Biochemist: What is the starting design, and how does it sit? The target is a YigZ family protein from Mycoplasma.

Target sequence: MFELIIKKSTFIAFAYEVTSKSQVSEINQELWKLHPKAKHICYAYLIFENGRLEEKGDDNSEPKGSAGIPLLNLLKIQKRQNIAVFVIRYFGGILLGKNKLPGAYIKTASGALKILDNKL

Starting minibinder, 68 residues: SRREELIDEFDEYEERDDDDDEELEPFLQQIYEVFAEEGGEEELESIISQGMSISTFIAILIAYLEDQ

The two are predicted to dock like this:
């Protein structure tokens, strides 16, 4: 788990080793149960499953392209495989400009990925 | 180092409250020079850049440089 507070919004990221899309779906459901008051839970994954590389970025209700695709690109540029990263956002009363929002997701997710790497 | 200076400069940009993206093109050019000198150009080809703002693209590249 890695947490950042940016302009009073709280961003909490988790990174997981995963081998299937069903594991990602289970994690997503569990995170919503644990964080029912979150404004957004966005995620991305790269998974080698059934002989294919599966990839996705999910913005949840954030503006299109502002969270999920940036997170997916973070996984791709770092050459990750069998990884999912989730970022939970609680709105804190101060709007991040549209130009700064993706950076907040990326920075928080990068912190969680570094924590995962250190556990290996 | 030049890598560390660029990382620090982007952190300062992220803390500002303005939305002036036009200053970022020269900054992106400096980042490209680091990739050309130190490697990472092949990794750039793996990412989905269509429809991405310049500030988002820079954030991804900076995260890559921090991880190296």
């Amino acid at each position: 788990m890695f947490e950042l507070i940016i302009k009073k919004s709280t961003f909490i990221a988790f990174a997981y080793e995963v081998t299937s899309k069903s594991q990602v779906s289970e994690i997503n459901q569990e995170l919503w149960k644990l964080h029912p008051k979150a404004k957004h839970i966005c995620y991305a994954y790269l998974i080698f499953e059934n002989g294919r590389l599966e990839e996705k970025g999910d913005d949840n209700s954030e503006p299109k392209g502002s969270a999920g695709i940036p997170l997916l690109n973070l996984l791709k540029i770092q050459k990750r495989q069998n990884i999912a990263v989730f970022v939970i956002r609680y709105f804190g009363g101060i709007l991040l400009g549209k130009n700064k929002l993706p950076g907040a997701y990326i920075k928080t997710a990068s912190g969680a990925l570094k924590i995962l790497d250190n556990k290996l | 180092s030049r890598r560390e200076e660029l990382i620090d400069e982007f952190d300062e940009y992220e803390e500002r409250d303005d939305d002036d993206d036009e200053e970022l093109e020269p900054f992106l050019q400096q980042i490209y020079e680091v990739f050309a000198e130190e490697g990472g150009e092949e990794e750039l080809e793996s990412i989905i850049s269509q429809g991405m703002s310049i500030s988002t693209f820079i954030a991804i590249l900076i995260a890559y440089l921090e991880d190296q």

Structural biologist: Every structure and binding effect described here is predicted by computation, not measured. The binder covers two neighbouring patches. Its first helix and the following acidic loop meet the target's K7, N99, K100 and K107, largely through salt bridges and backbone hydrogen bonds. Its third and fourth helices and their connecting loop lie against the target's P70, N73, K76, I77, K79, P102 and I106.

Biochemist: Each trial mutates the running best, initially this design. What does trial 1, D19->N + M52->L + T56->I + D67->T, do?

Structural biologist: Predicted binding is far weaker. The binder cannot be placed reliably, so there are no new contacts to read. Originally, D19 hydrogen-bonds to the target's N99, and T56 rests on the target's P70 and P102. A larger isoleucine might crowd those prolines, but any of the four mutations could contribute.

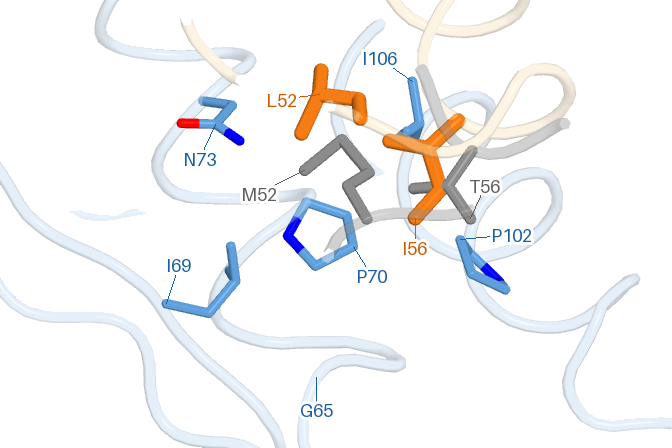
T56->I and M52->L near target I69, P70, N73 and P102, with old side chains gray, new ones orange and target residues blue. The close-ups each come from a single predicted structure, whose polar contacts are dashed; a bond that most other predictions lack is treated as absent in the text.

Biochemist: And trial 2, S46->L?

Structural biologist: This is a better predicted binder and becomes the running best. The serine, in helix 3, hydrogen-bonds with the target's K76; leucine instead lies against the target's K76 and K79. Lysine has a long hydrocarbon stem beneath its charge, which probably makes it a good partner for leucine.

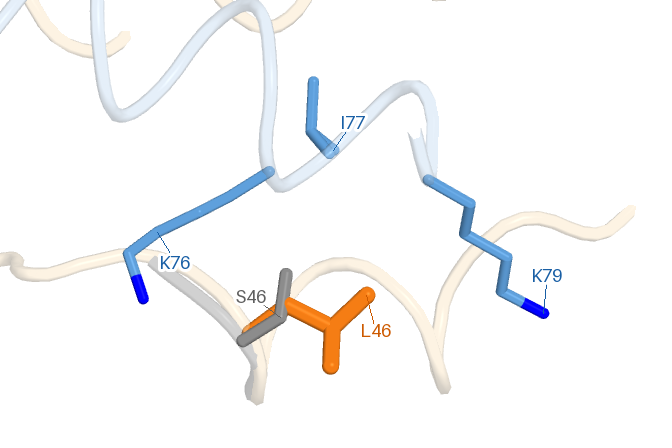
S46->L beside target K76, I77 and K79.

Biochemist: Trial 3 adds E14->M + T56->A + Y64->W.

Structural biologist: The modelled interface improves, and all three carry forward. In helix 1, position 14 trades a salt bridge with the target's K107 for packing against its K100, G103 and A104. In helix 4, A56 keeps both proline contacts, while W64 stays on the target's I77 and adds a hydrogen bond to its backbone. Either new interaction could help, but neither is tested alone.

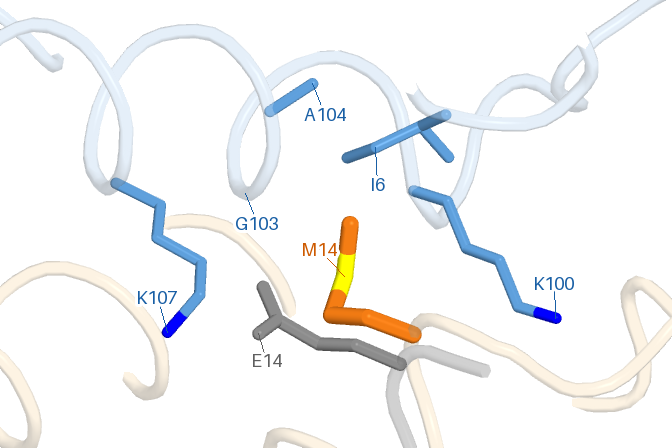
E14->M among target K100, G103, A104 and K107.

Biochemist: What about trial 4, E43->R + M52->Q + L61->H?

Structural biologist: It is expected to be a much weaker binder. Reversing the charge at 43 removes a salt bridge to the target's K79. The loop residue M52 covers the target's I69, P70 and N73, whereas the more polar glutamine reaches only the proline. H61 makes no lasting contact, and the binder's D19 loses several interactions. These losses may add up.

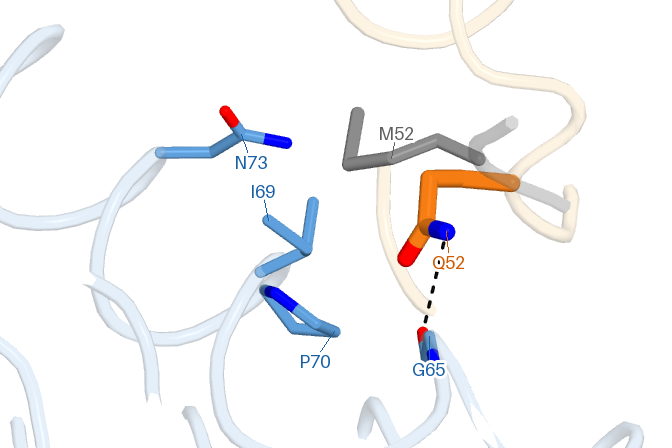
M52->Q with target G65, I69, P70 and N73.

Biochemist: Trial 5 is F10->W + D11->Y, both in helix 1.

Structural biologist: The pair is predicted to boost binding and joins the running best. Y11 leans on the target's K107, replacing the aspartate's salt bridge. W10 only grazes the target's N99 and G103, and the phenylalanine was similarly peripheral. The contacts do not reveal which mutation matters.

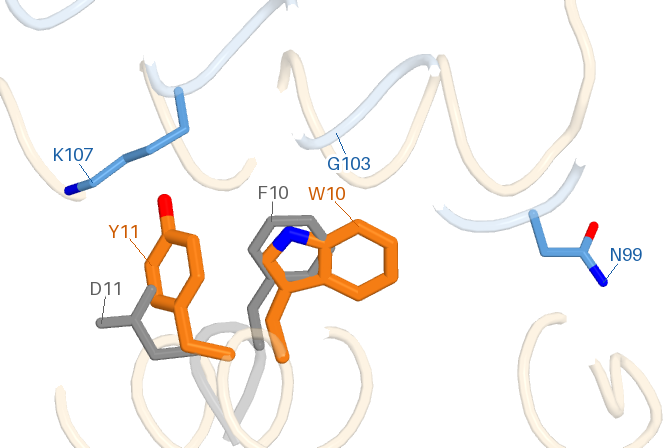
D11->Y and F10->W near target N99, G103 and K107.

Biochemist: How does trial 6, D18->P + P26->E + W64->F, fare?

Structural biologist: The modelled interface deteriorates. The binder's D18 loses its backbone hydrogen bond to the target's K100, perhaps because proline restricts the loop and lacks an amide hydrogen. F64 still meets the target's I77, and position 26 stays off the interface. Elsewhere, the binder's I48 loses its hold on the target's N73 and K76.

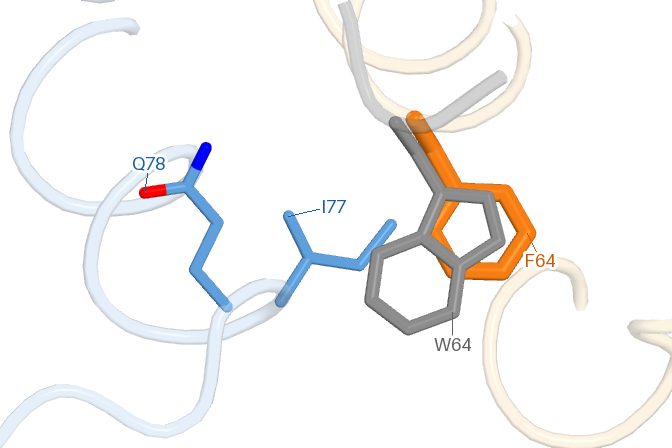
W64->F beside target I77 and Q78.

Biochemist: Trial 7 combines Y13->F + F27->L + S55->A + I60->V.

Structural biologist: Predicted binding is stronger, making this the running best. F13 keeps the packing against the target's N99 and K100 and makes a backbone hydrogen bond to the latter. A55 gives up a hydrogen bond but still touches that asparagine, now joined by the binder's L24. V60 retains the isoleucine's partners, and L27 has no stable target contact. Smaller side chains may let the binder settle more snugly.

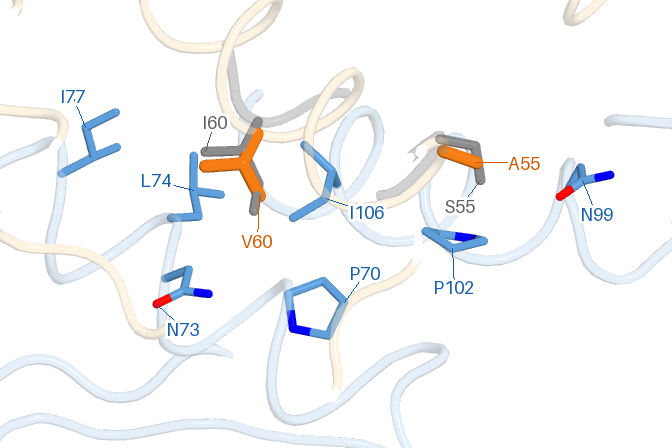
I60->V and S55->A with target P70, N73, I77, N99 and I106.

Biochemist: What happens in trial 8, D17->K + L46->E + I47->Y?

Structural biologist: It is a poorer predicted binder. K17 cannot keep the salt bridge to the target's K7, and E46 abandons the leucine's packing. The loop residue I47 fits against the target's N73 and I77, whereas tyrosine shifts to its K76. The binder's neighbouring I48 also loses contacts, suggesting a disturbed loop.

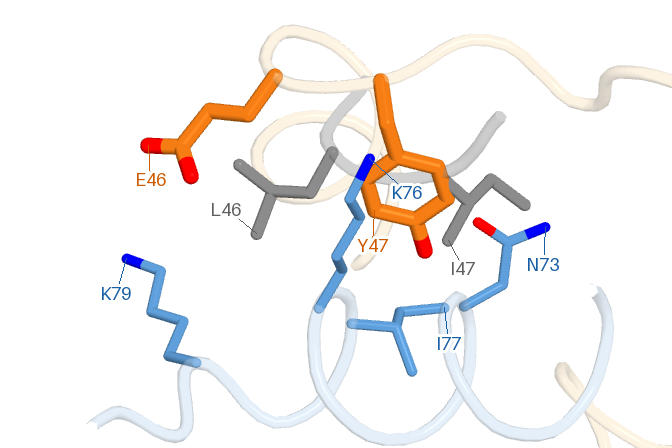
I47->Y and L46->E near target N73, K76, I77 and K79.

Biochemist: And trial 9, M14->W + L24->R + I47->Y + A56->M?

Structural biologist: These are predicted to diminish binding sharply, leaving no trustworthy bound arrangement. All four original residues touch the target, including M14 against its K100 and G103, and A56 against its P102. Every replacement is larger, so crowding is plausible, though I cannot say where.

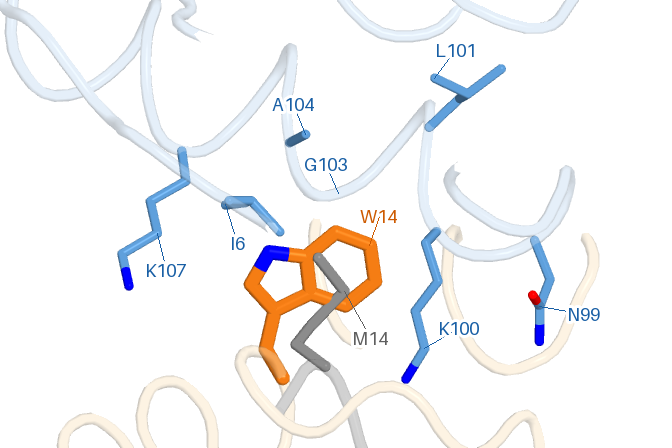
M14->W among target N99, K100, G103, A104 and K107.

Biochemist: Trial 10 brings R16->A + V34->H + F57->K.

Structural biologist: Predicted binding is about the same, so the running best stands. A16 keeps the backbone hydrogen bond to the target's K100, though the one to its K7 goes. Positions 34 and 57 have no persistent target contact before or after. The binder's I48 loses its bond to the target's N73, so that bond seems dispensable here.

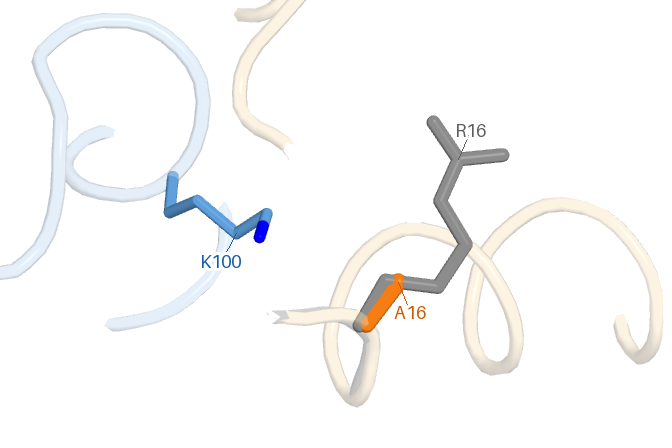
R16->A beside target K100.

Biochemist: What of trial 11, W10->H + L24->I?

Structural biologist: This is expected to be a weaker binder. H10 loses the tryptophan's faint contacts, and I24, in helix 2, only brushes the target's N99, where leucine sits firmly. Isoleucine branches closer to the backbone, which may spoil that fit.

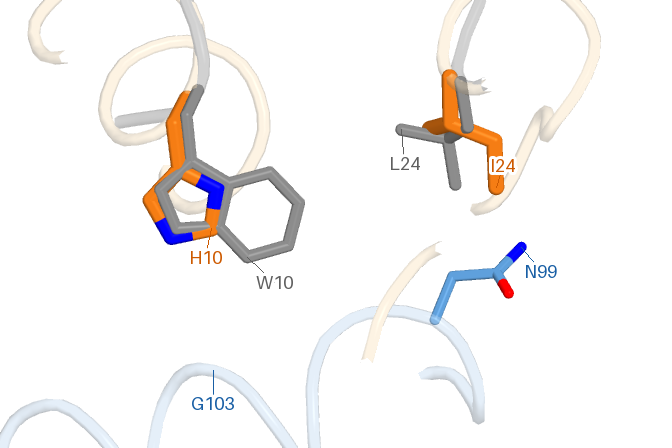
L24->I and W10->H near target N99 and G103.

Biochemist: Trial 12 is E5->R + Y11->D + D20->S.

Structural biologist: It is about as good a predicted binder, and is not kept. D11 hardly reaches the target's K107, R5 stays off the interface, and S20 just skims the target's N99. The tyrosine's packing appears to be worth little in this combination.

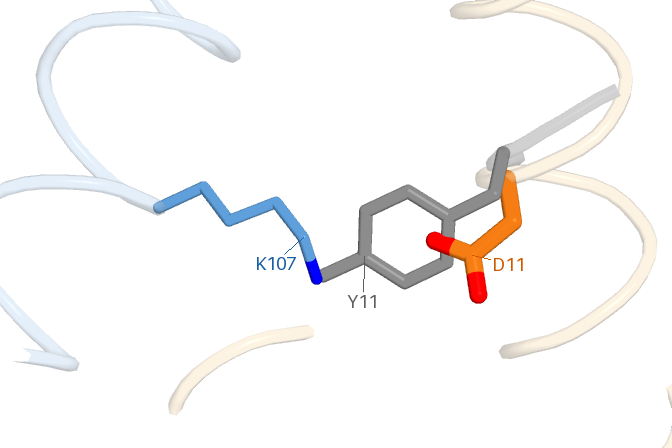
Y11->D beside target K107.

Biochemist: How about trial 13, L46->E + V60->L + A63->E + E66->R?

Structural biologist: The modelled interface neither improves nor deteriorates appreciably. E63 gains packing and a hydrogen bond to the target's S110, while L60 shifts from the target's P70 and I106 toward its L74. E46 swaps packing for a backbone bond to the target's K76. R66 loses a salt bridge to the target's K107 and approaches its like-charged K114. Gains and losses may cancel, and nothing carries forward.

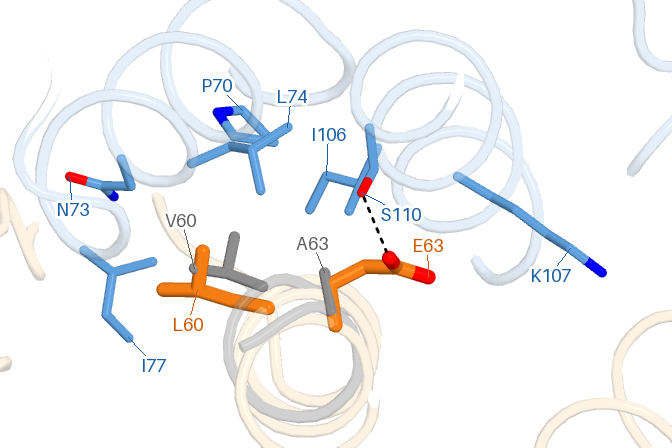
V60->L and A63->E with target N73, L74, I77, I106 and S110.

Biochemist: Trial 14 has R16->A + D20->S + F57->K.

Structural biologist: Predicted binding holds roughly level, and the running best stays. A16 retains backbone bonds to the target's K7 and K100, which need no arginine side chain. S20 and K57 offer little or no direct contact. New salt bridges elsewhere may offset lost packing on the target's K79.

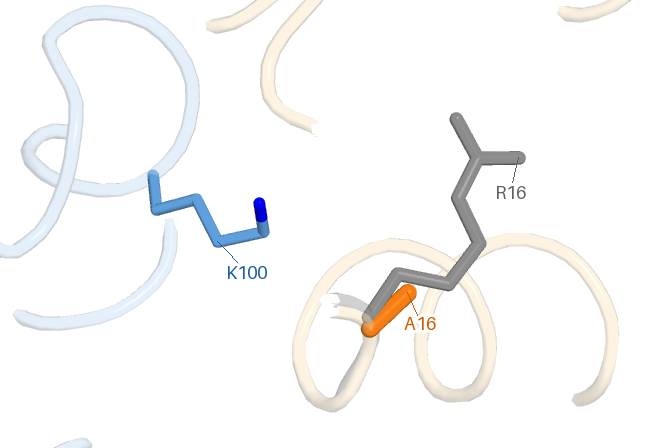
R16->A next to target K100.

Biochemist: And trial 15, W10->H + Q29->E + V34->H?

Structural biologist: It is expected to bind about equally well and is not adopted. None of the new residues steadily touches the target. Since H10 is tolerated here, L24->I becomes the likelier cause of the decline in trial 11.

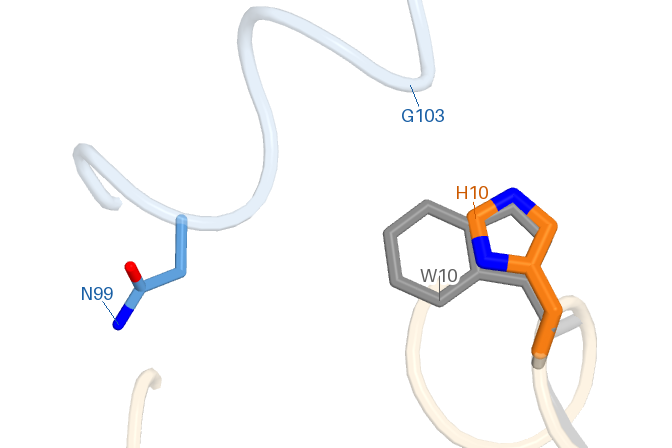
W10->H near target N99 and G103.

Biochemist: What does trial 16, W10->F + Y11->D + L24->I, give?

Structural biologist: A poorer predicted binder. F10 remains marginal, and D11 restores the salt bridge to the target's K107, but I24 again draws away from the target's N99. That adds to the case for leucine at 24, although undoing trial 5 could also contribute.

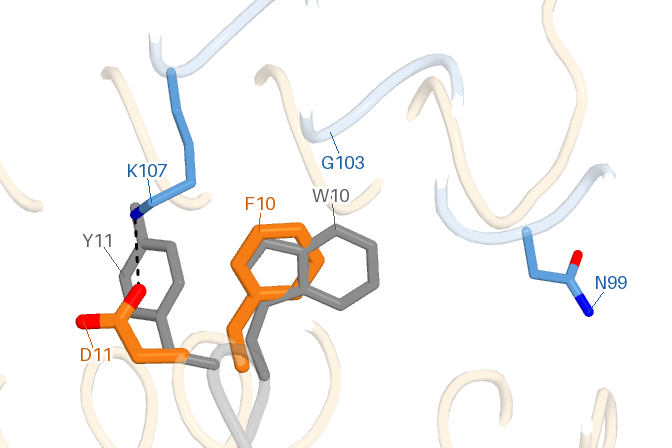
Y11->D and W10->F with target N99, G103 and K107.

Biochemist: Trial 17 is Y11->D alone.

Structural biologist: Predicted binding is essentially unchanged, and Y11 stays. Both the tyrosine's packing and the binder's E66 salt bridge to the target's K107 disappear at little apparent cost. This hints that W10 mattered more in trial 5, though its sparse contacts do not explain why.

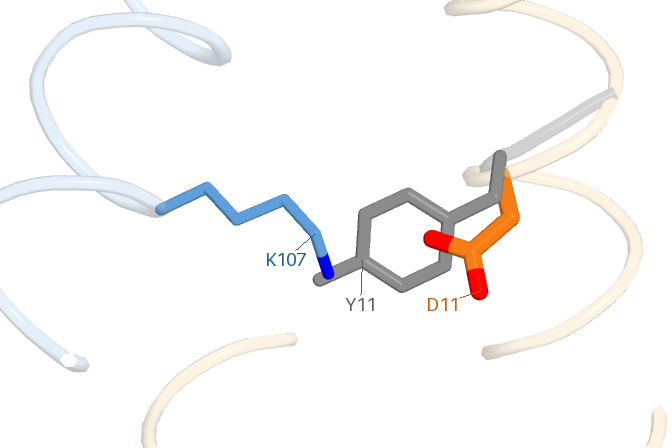
Y11->D next to target K107.

Biochemist: And trial 18, R16->A + S49->T?

Structural biologist: The modelled interface is about as good as before, and neither mutation is kept. A16 preserves the backbone bonds to the target's K7 and K100, while loop position 49 makes no lasting contact with either side chain.

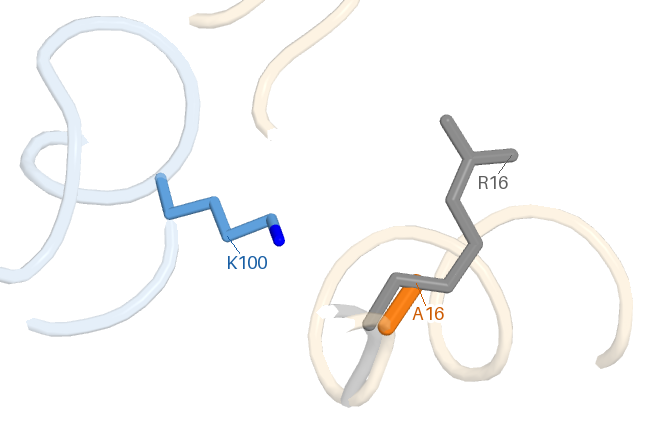
R16->A with target K100.

Biochemist: Which design is best overall?

Structural biologist: The one from trial 7, a far better predicted binder than the start, with a confidently modelled interface. It carries F10->W + D11->Y + Y13->F + E14->M + F27->L + S46->L + S55->A + T56->A + I60->V + Y64->W.

Its sequence: SRREELIDEWYEFMERDDDDDEELEPLLQQIYEVFAEEGGEEELELIISQGMSIAAFIAVLIAWLEDQ

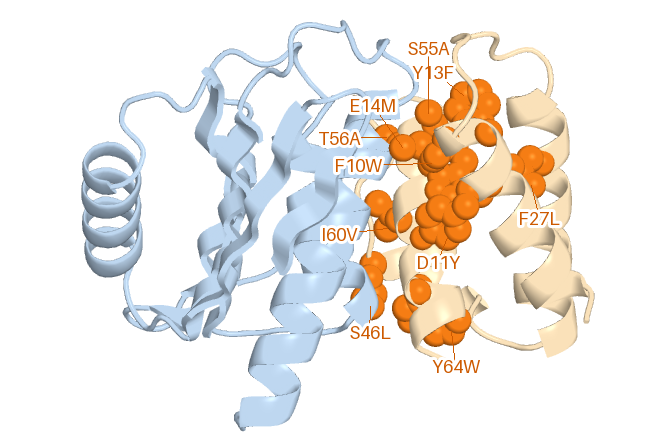
The whole final complex, with the target pale blue, the binder pale orange and side chains that differ from the start as orange spheres.

Biochemist: So what does this target want from a binder?

Structural biologist: The predictions favor well-fitted nonpolar side chains, even against lysines. The clearest case is the binder's L46 on the target's K76 and K79. Nearby, the binder's I47, I48, M52, V60 and W64 cover the target helix from I69 to I77, and a small A56 meets the target's P102. At the other patch, the binder's F13, M14, L24 and A55 pack around the target's N99, K100 and G103.

Polar contacts frame this packing. The binder's acidic D17 and E43 pair with the target's K7 and K79, and binder residues 16, 18 and 19 supply backbone hydrogen bonds. Position 16 tolerates alanine, and position 11 aspartate.

The predictions argue against bulk at binder position 56, tyrosine at 47, isoleucine at 24, glutamine at 52, proline at 18 and positive charges at 17 or 43. Each of those appears only alongside other mutations, so these cautions remain inferences.